An isoleucine on a strand of EthD, an ethyl tert-butyl ether degradation protein from Sordariales, offers a binder both a hydrophobic side chain and a backbone to hydrogen-bond with. Helices and a lysine-bearing loop lie nearby. The binder here is a 126-residue nanobody, numbered sequentially along its chain. Every structure and outcome below comes from computation, and none from an experiment.

The target sequence is: MASDTLTFLYPNDSQAGYDMDYLIDKHMPMIQSRWNRSGLTSWAVTNFTPDPEGMPPVYAFAANLIWDKKESLSEALGGGDLDSIVNDMTDFNKKKPIILVGDTVGKTL

The starting design is: QVQLVESGGGSVQAGGSLRLSCAASGNISSRYSVGWFRQAPGKEREGVAALVSFLNSTYYADSVKGRFTVSLDNAKNTVYLQMNSLKPEDTALYYCAAARVILLDLESLEELATYWGQGTQVTVSA

The two are predicted to dock like this:
């Protein structure tokens, strides 16, 4: 069964970085709370690491969000919460994330 | 695969109007952001207008705000650019572009677009 996916890619352009404890303990649970009724079933955060030469990655982290049904993404986004979600992780001087829309086309259970 | 074909370009005198069409061969009416870019000879390509097809979000370059309107016809899988109060400075080759992203600004689409049309010429005489 196909499922909607939203991926946030946060740029690695902040001198202060991101508060990963806040992200995991506050931000992601808030998103879950907002979008649970639209069918959001899981999230995962990937922290990107420097390459072997120590070059920092272009993106600091990715947050992946997965819904259980096709069409659920439109319901979630129709509530108007997206701006507040983005602003919760970015201050005045940080670039906004890139937000990719996808479909899950293969996974294990 | 999405193929984008622009039409509606032409010549018009300053103050006139044109409507450009970007017809998509694929299912573009959901999950895509679609935008219009333009390039005059010898100049850098610049963003003009964009929309997120499954939201009511639209974006415009400052130079065209109030004069241009971007819209989507879901039934025809076509994005339009209505251009009013045209100026000679609007003369350019106009391209449409699309990506599976939610745009937060116009510039992101140029970097992220995976599909581009071949362009349609707009010429505005003084």
């Amino acid at each position: 069964m196909a499922s909607d996916t939203l991926t946030f890619l946060y740029p690695n352009d902040s001198q202060a970085g991101y508060d990963m404890d806040y992200l995991i303990d506050k931000h992601m649970p808030m998103i879950q709370s907002r979008w649970n009724r639209s069918g959001l079933t899981s999230w995962a955060v990937t922290n990107f690491t420097p390459d072997p030469e120590g070059m920092p990655p272009v993106y600091a982290f990715a947050a992946n969000l997965i819904w259980d049904k096709k069409e659920s993404l439109s319901e979630a986004l129709g509530g108007g919460d997206l701006d507040s979600i983005v602003n919760d992780m970015t201050d005045f001087n940080k670039k906004k994330p890139i937000i990719l829309v996808g479909d899950t086309v293969g996974k294990t259970l | 695969q999405v193929q984008l074909v622009e039409s509606g370009g032409g010549s018009v005198q300053a103050g006139g109007s044109l409507r450009l069409s970007c017809a998509a061969s694929g299912n573009i009416s959901s999950r895509y952001s679609v935008g219009w870019f333009r390039q005059a000879p010898g100049k850098e390509r610049e963003g003009v207008a964009a929309l997120v097809s499954f939201l009511n979000s639209t974006y415009y370059a400052d130079s065209v705000k109030g004069r241009f309107t971007v819209s989507l016809d879901n039934a025809k899988n076509t994005v339009y650019l209505q251009m009013n109060s045209l100026k000679p400075e609007d003369t350019a080759l106009y391209y449409c572009a699309a990506a599976r992203v939610i745009l937060l600004d116009l510039e992101s689409l140029e970097e992220l677009a995976t599909y581009w049309g071949q362009g349609t010429q707009v010429t505005v005489s003084a």

At the start, the binder's CDR3 loop lies along that strand. Binder I102 pairs backbones with the isoleucine, target I99, while binder R100 does the same with target V101. CDR2 rests against target L77 on a helix, and R31 in CDR1 forms a salt bridge with target D4. Each trial makes one substitution in the baseline, the best design so far.

The short version for L55T is that predicted binding improves. This CDR2 leucine sits against target L77, which the smaller threonine only grazes. Neighboring binder F54 picks up target S74 and V101, while binder R31 loses target V101 and binder I102 loses target L6. The shorter side chain may let the phenylalanine settle more fully. L55T enters the baseline.

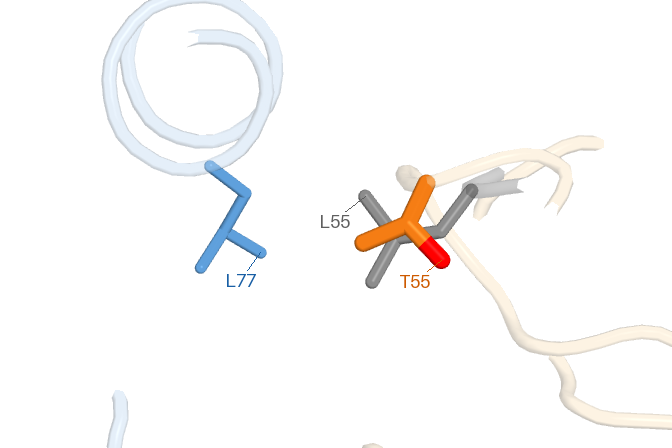
L55T is shown beside target L77, with the old side chain gray, the new one orange and target residues blue. In every panel, a dashed line is a polar contact in that particular model; only those that persist from model to model count as bonds in the text.

With S53R, the binder's predicted affinity falls sharply. The CDR2 serine makes only glancing contact with target V101, and the arginine variant has no reliable pose. A long, charged side chain plausibly fits poorly so near a hydrophobic surface. Serine stays.

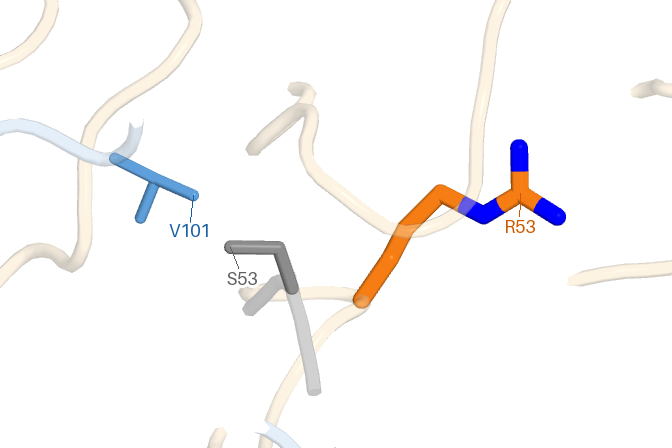
S53R is shown with target V101.

S108P is flagged as a possible affinity gain. This CDR3 serine has no consistent contact with the target, whereas proline packs against I98 on the target strand. Its ring supplies nonpolar surface and may also stiffen the loop. The baseline becomes L55T+S108P.

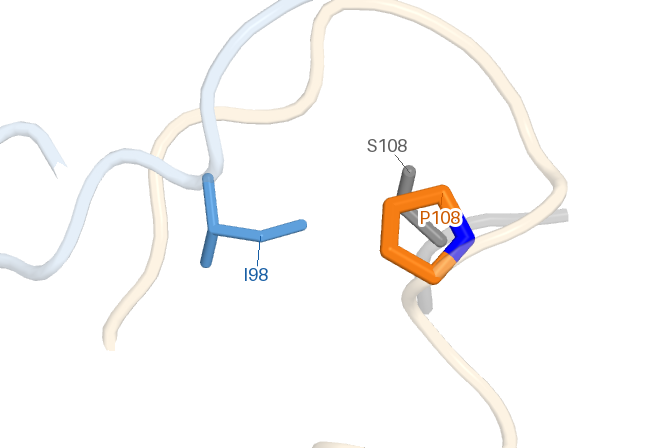
S108P is shown with target I98.

Once R100L is in place, the binder is predicted to bind about as before. Leucine gives up the arginine's salt bridge to target D103 but keeps the backbone hydrogen bond to target V101, and binder L104 gains contact with target L82. The salt bridge seems dispensable in this setting, but with no gain, the baseline keeps arginine.

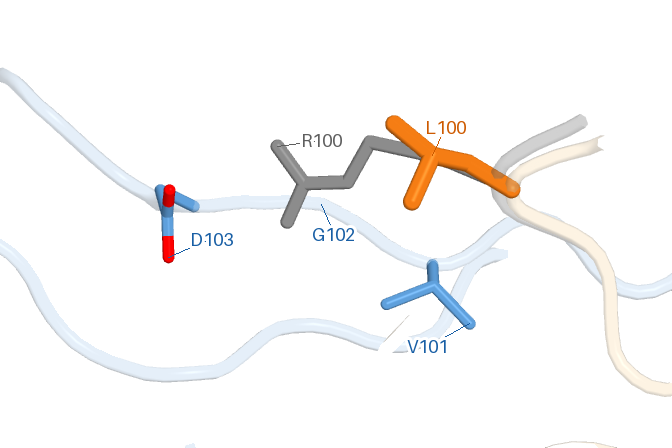
R100L is shown with target V101, G102 and D103.

F54R is likely a major setback for predicted binding. The CDR2 phenylalanine covers target S74, L77 and V101. Arginine still reaches L77 and hydrogen-bonds to S74, but loses V101. One polar bond apparently cannot replace a broad nonpolar ring on this patch, so phenylalanine remains.

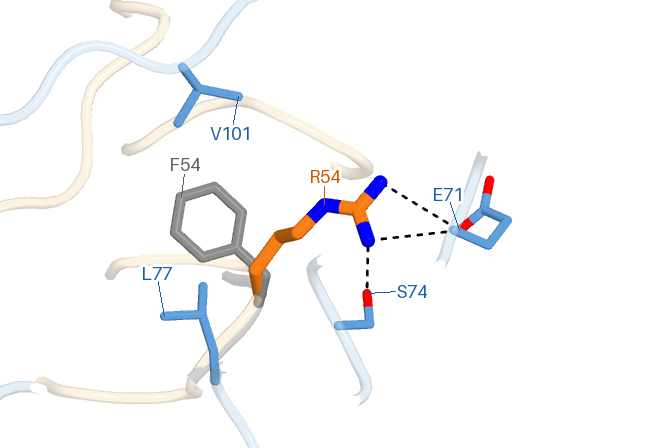
F54R is shown among target E71, S74, L77 and V101.

Judged against the baseline, the I102E variant's modelled hold on the target is far looser. The isoleucine nestles among target L77, I99 and V101 while pairing backbones with I99. With glutamate, no dependable pose emerges, probably because burying a charge among these hydrophobic side chains is costly. The substitution is dropped.

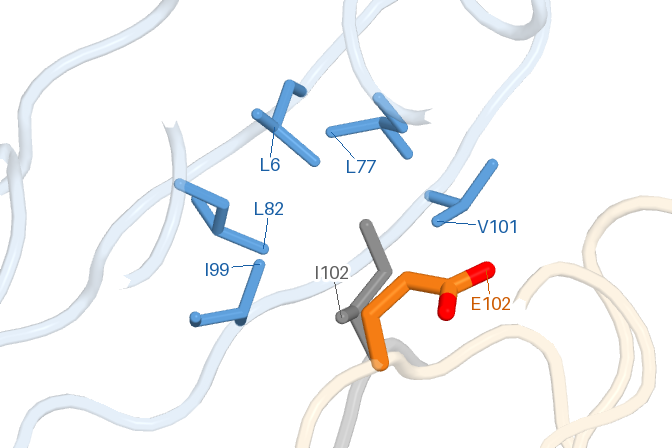
I102E is shown among target L6, L77, L82, I99 and V101.

For R100D, the short version is much worse predicted binding. Aspartate touches target V101 but loses both the backbone bond to it and the salt bridge to target D103. Binder R31 also parts from target D4, and binder P108 from target I98. Repulsion from D103 may contribute, and since leucine was tolerated, losing the salt bridge alone is an unlikely explanation. Arginine stays.

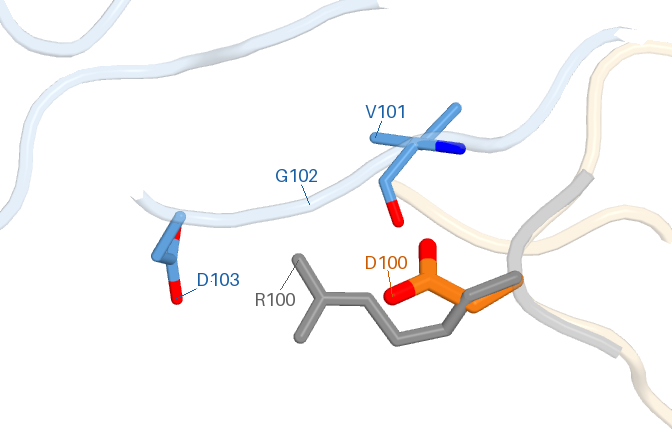
R100D is shown with target V101, G102 and D103.

Through R31V, the binder changes while its predicted affinity holds steady. The arginine's contacts with target D4 and V101 vanish, valine makes no lasting ones, and the pose shifts. Binder Y32 now meets target V101, and binder S57 and Y59 hydrogen-bond to target D83. Meanwhile, binder F54 leaves target V101, and binder R100 loses its backbone bond and salt bridge. Gains and losses appear to cancel, and the baseline is unchanged.

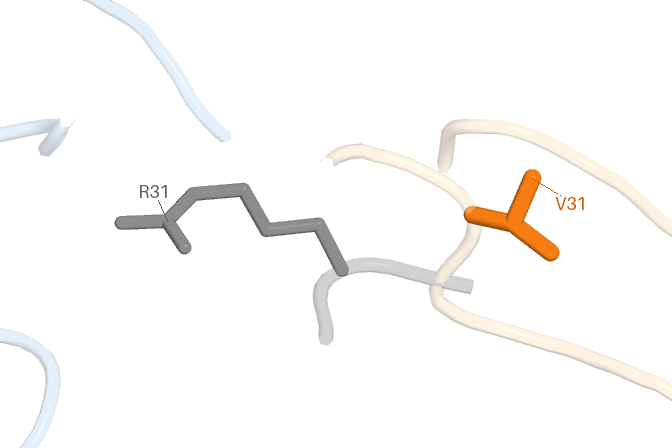
R31V is shown with the old binder laid onto the new pose, with no target residue close enough to draw.

The flag on R100Y is a possible large loss of affinity. Tyrosine leans on target V101 but keeps neither the backbone bond nor the salt bridge to target D103. Aspartate also lost that backbone bond while leucine kept it, which suggests that strand pairing matters more than charge in this pose. Tyrosine is set aside.

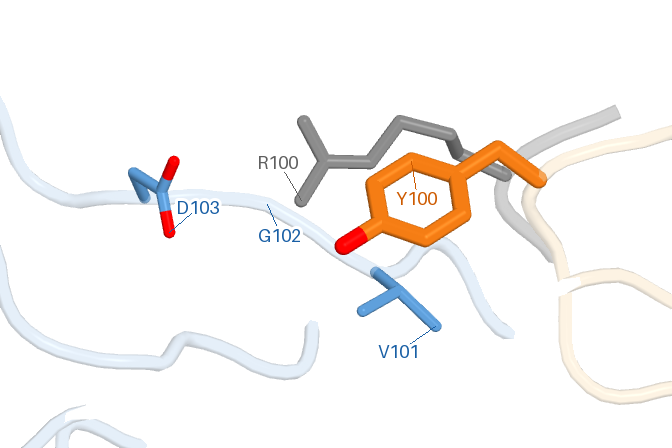
R100Y is shown with target V101, G102 and D103.

With R31D in place, the binder is expected to bind much as it did. Aspartate trades the arginine's contacts with target D4 and V101 for a hydrogen bond to target S3. Binder R100 also bonds to S3, while binder I102 loses target L77. Since even charge reversal is tolerated, the D4 salt bridge seems to contribute little. The baseline stands.

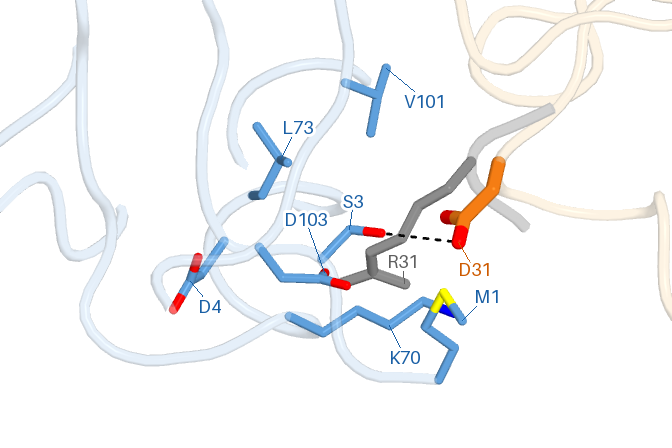
R31D is shown near target residues including S3, D4, V101 and D103.

L104Y is likely an improvement in predicted binding. This CDR3 leucine contacts target V86, K96, P97 and I99. Tyrosine keeps only V86 and K96 but adds a hydrogen bond to D83 on the target helix. Binder I102 exchanges target L77 for L82, and binder L103 gains target I98. A ring with a polar tip appears to suit this boundary between nonpolar and charged surface. The baseline becomes L55T+S108P+L104Y.

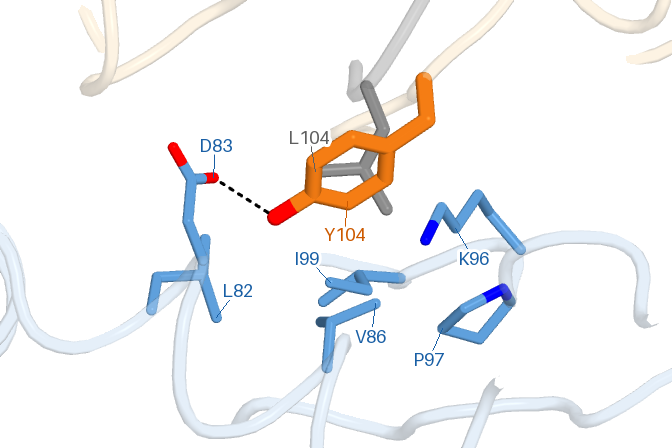
L104Y is shown among target L82, D83, V86, K96, P97 and I99.

Set against that baseline, the S57F variant's computed hold is looser. The CDR2 serine has no regular target contact, while phenylalanine presses against target D83. A nonpolar ring is a poor partner for a carboxylate and may hinder its access to water, so an added contact need not help. Serine is retained.

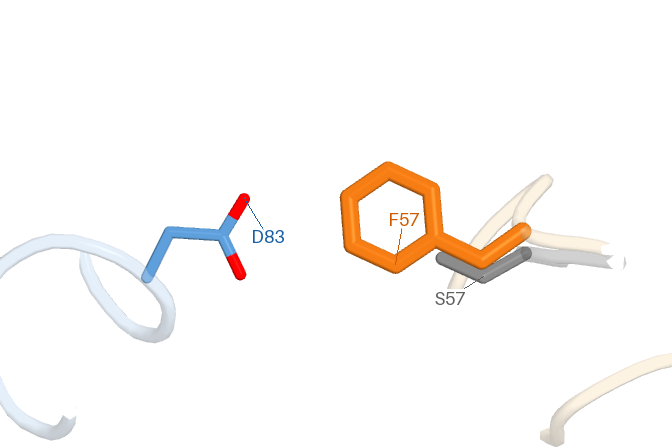
S57F is shown with target D83.

In short, I102G gives much worse predicted binding. Glycine removes the side chain lodged among target L82, I99 and V101, and the variant has no trustworthy pose. Together with the glutamate result, this suggests that the position needs hydrophobic bulk, and that avoiding charge is not enough. Isoleucine stays.

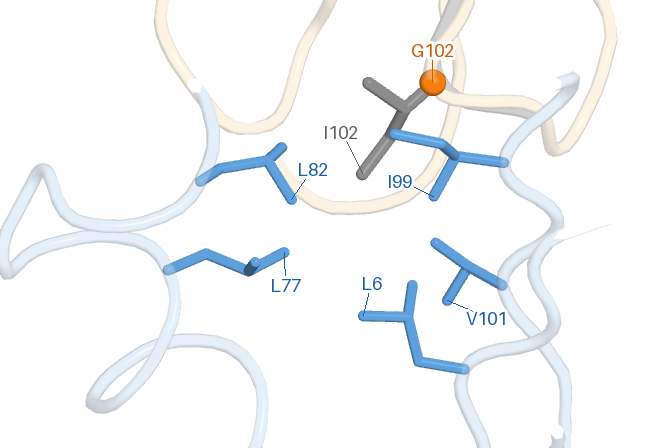
I102G is shown among target L6, L77, L82, I99 and V101.

Y104I sends predicted affinity steeply down. Isoleucine keeps target V86 and K96 and adds L82, but cannot hydrogen-bond to D83. Binder F54 loses target V101 and binder L103 loses target I98, although binder R31 gains a salt bridge to target D103 and binder I102 regains target L77. Both leucine and isoleucine trail tyrosine, pointing to the value of its reach and hydroxyl. Tyrosine remains.

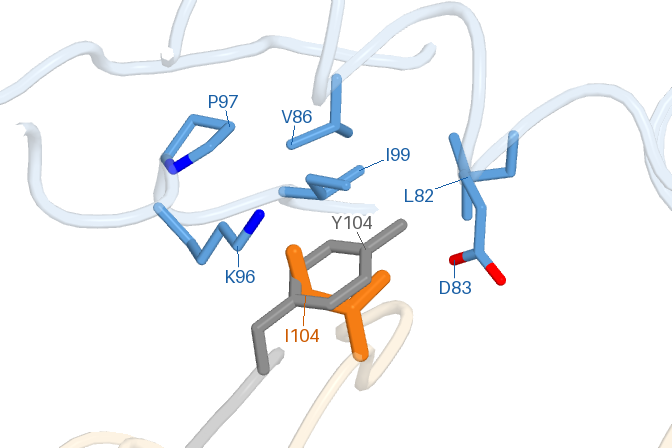
Y104I is shown among target L82, D83, V86, K96, P97 and I99.

R100L, tried on the baseline containing Y104, is flagged as a possible affinity loss. Leucine again preserves backbone pairing with target V101. Here, however, arginine makes an additional hydrogen bond to that residue's backbone, and this goes along with the salt bridge to target D103. Binder R31 takes up a bridge to D103, apparently without fully compensating. The extra lost bond may explain why a formerly neutral substitution now costs something. Arginine is kept.

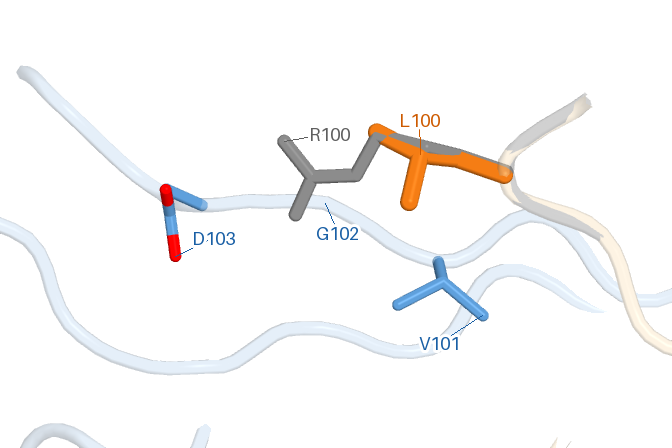
R100L is shown on the Y104 baseline with target V101, G102 and D103.

Once R31V is added to this same baseline, the binder is predicted to bind more tightly. Again the arginine's contacts with target D4 and V101 go, valine makes no stable replacement, and the pose shifts. Binder Y32 gains target V101, binder F54 exchanges target L73 and V101 for L82, and binder V101 meets target L100. Binder R100 loses its backbone bond, so that bond is not essential in every pose. The benefit seems indirect, perhaps because Y104, absent in the earlier attempt, supports the shifted arrangement. R31V is carried forward.

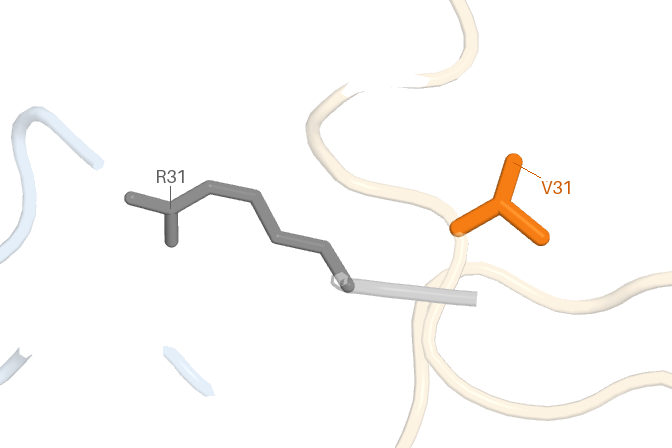
R31V is shown with the old Y104-containing binder laid onto the new pose, with no target residue near enough to draw.

The best design overall is R31V+L55T+L104Y+S108P, with a confidently modelled interface and far better predicted binding than the starting design.

Its sequence is: QVQLVESGGGSVQAGGSLRLSCAASGNISSVYSVGWFRQAPGKEREGVAALVSFTNSTYYADSVKGRFTVSLDNAKNTVYLQMNSLKPEDTALYYCAAARVILYDLEPLEELATYWGQGTQVTVSA

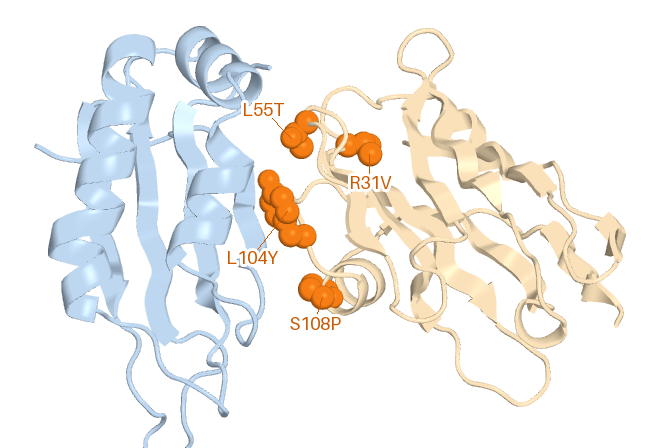
The whole final complex is shown with the target pale blue, the binder pale orange and the side chains that differ from the start as orange spheres.

The predictions favor a hydrophobic core on this target. Binder I102 fills the space among target L82, I99 and V101 and pairs backbones with I99, while aromatic F54 covers target L77 and L82. Target I98 takes nonpolar contacts from binder L103, P108 and L112. Around that core, the predictions favor suitable polar partners. Binder Y104 packs against target L82, V86 and K96 and hydrogen-bonds to target D83, as do the small hydroxyl-bearing T55 and S57 of the binder. Binder D105 bonds to the backbone of target K96, and binder E107 forms a salt bridge with target K95, though neither position was varied.

On the binder, the predictions argue against glutamate or glycine at 102, arginine at 53 or 54, phenylalanine at 57 and aliphatic replacements for tyrosine at 104. Position 100 fares best as arginine, and poorly as aspartate or tyrosine, at least before the pose shifts. Position 31 needs no salt bridge, and with Y104 present the predictions favor valine there.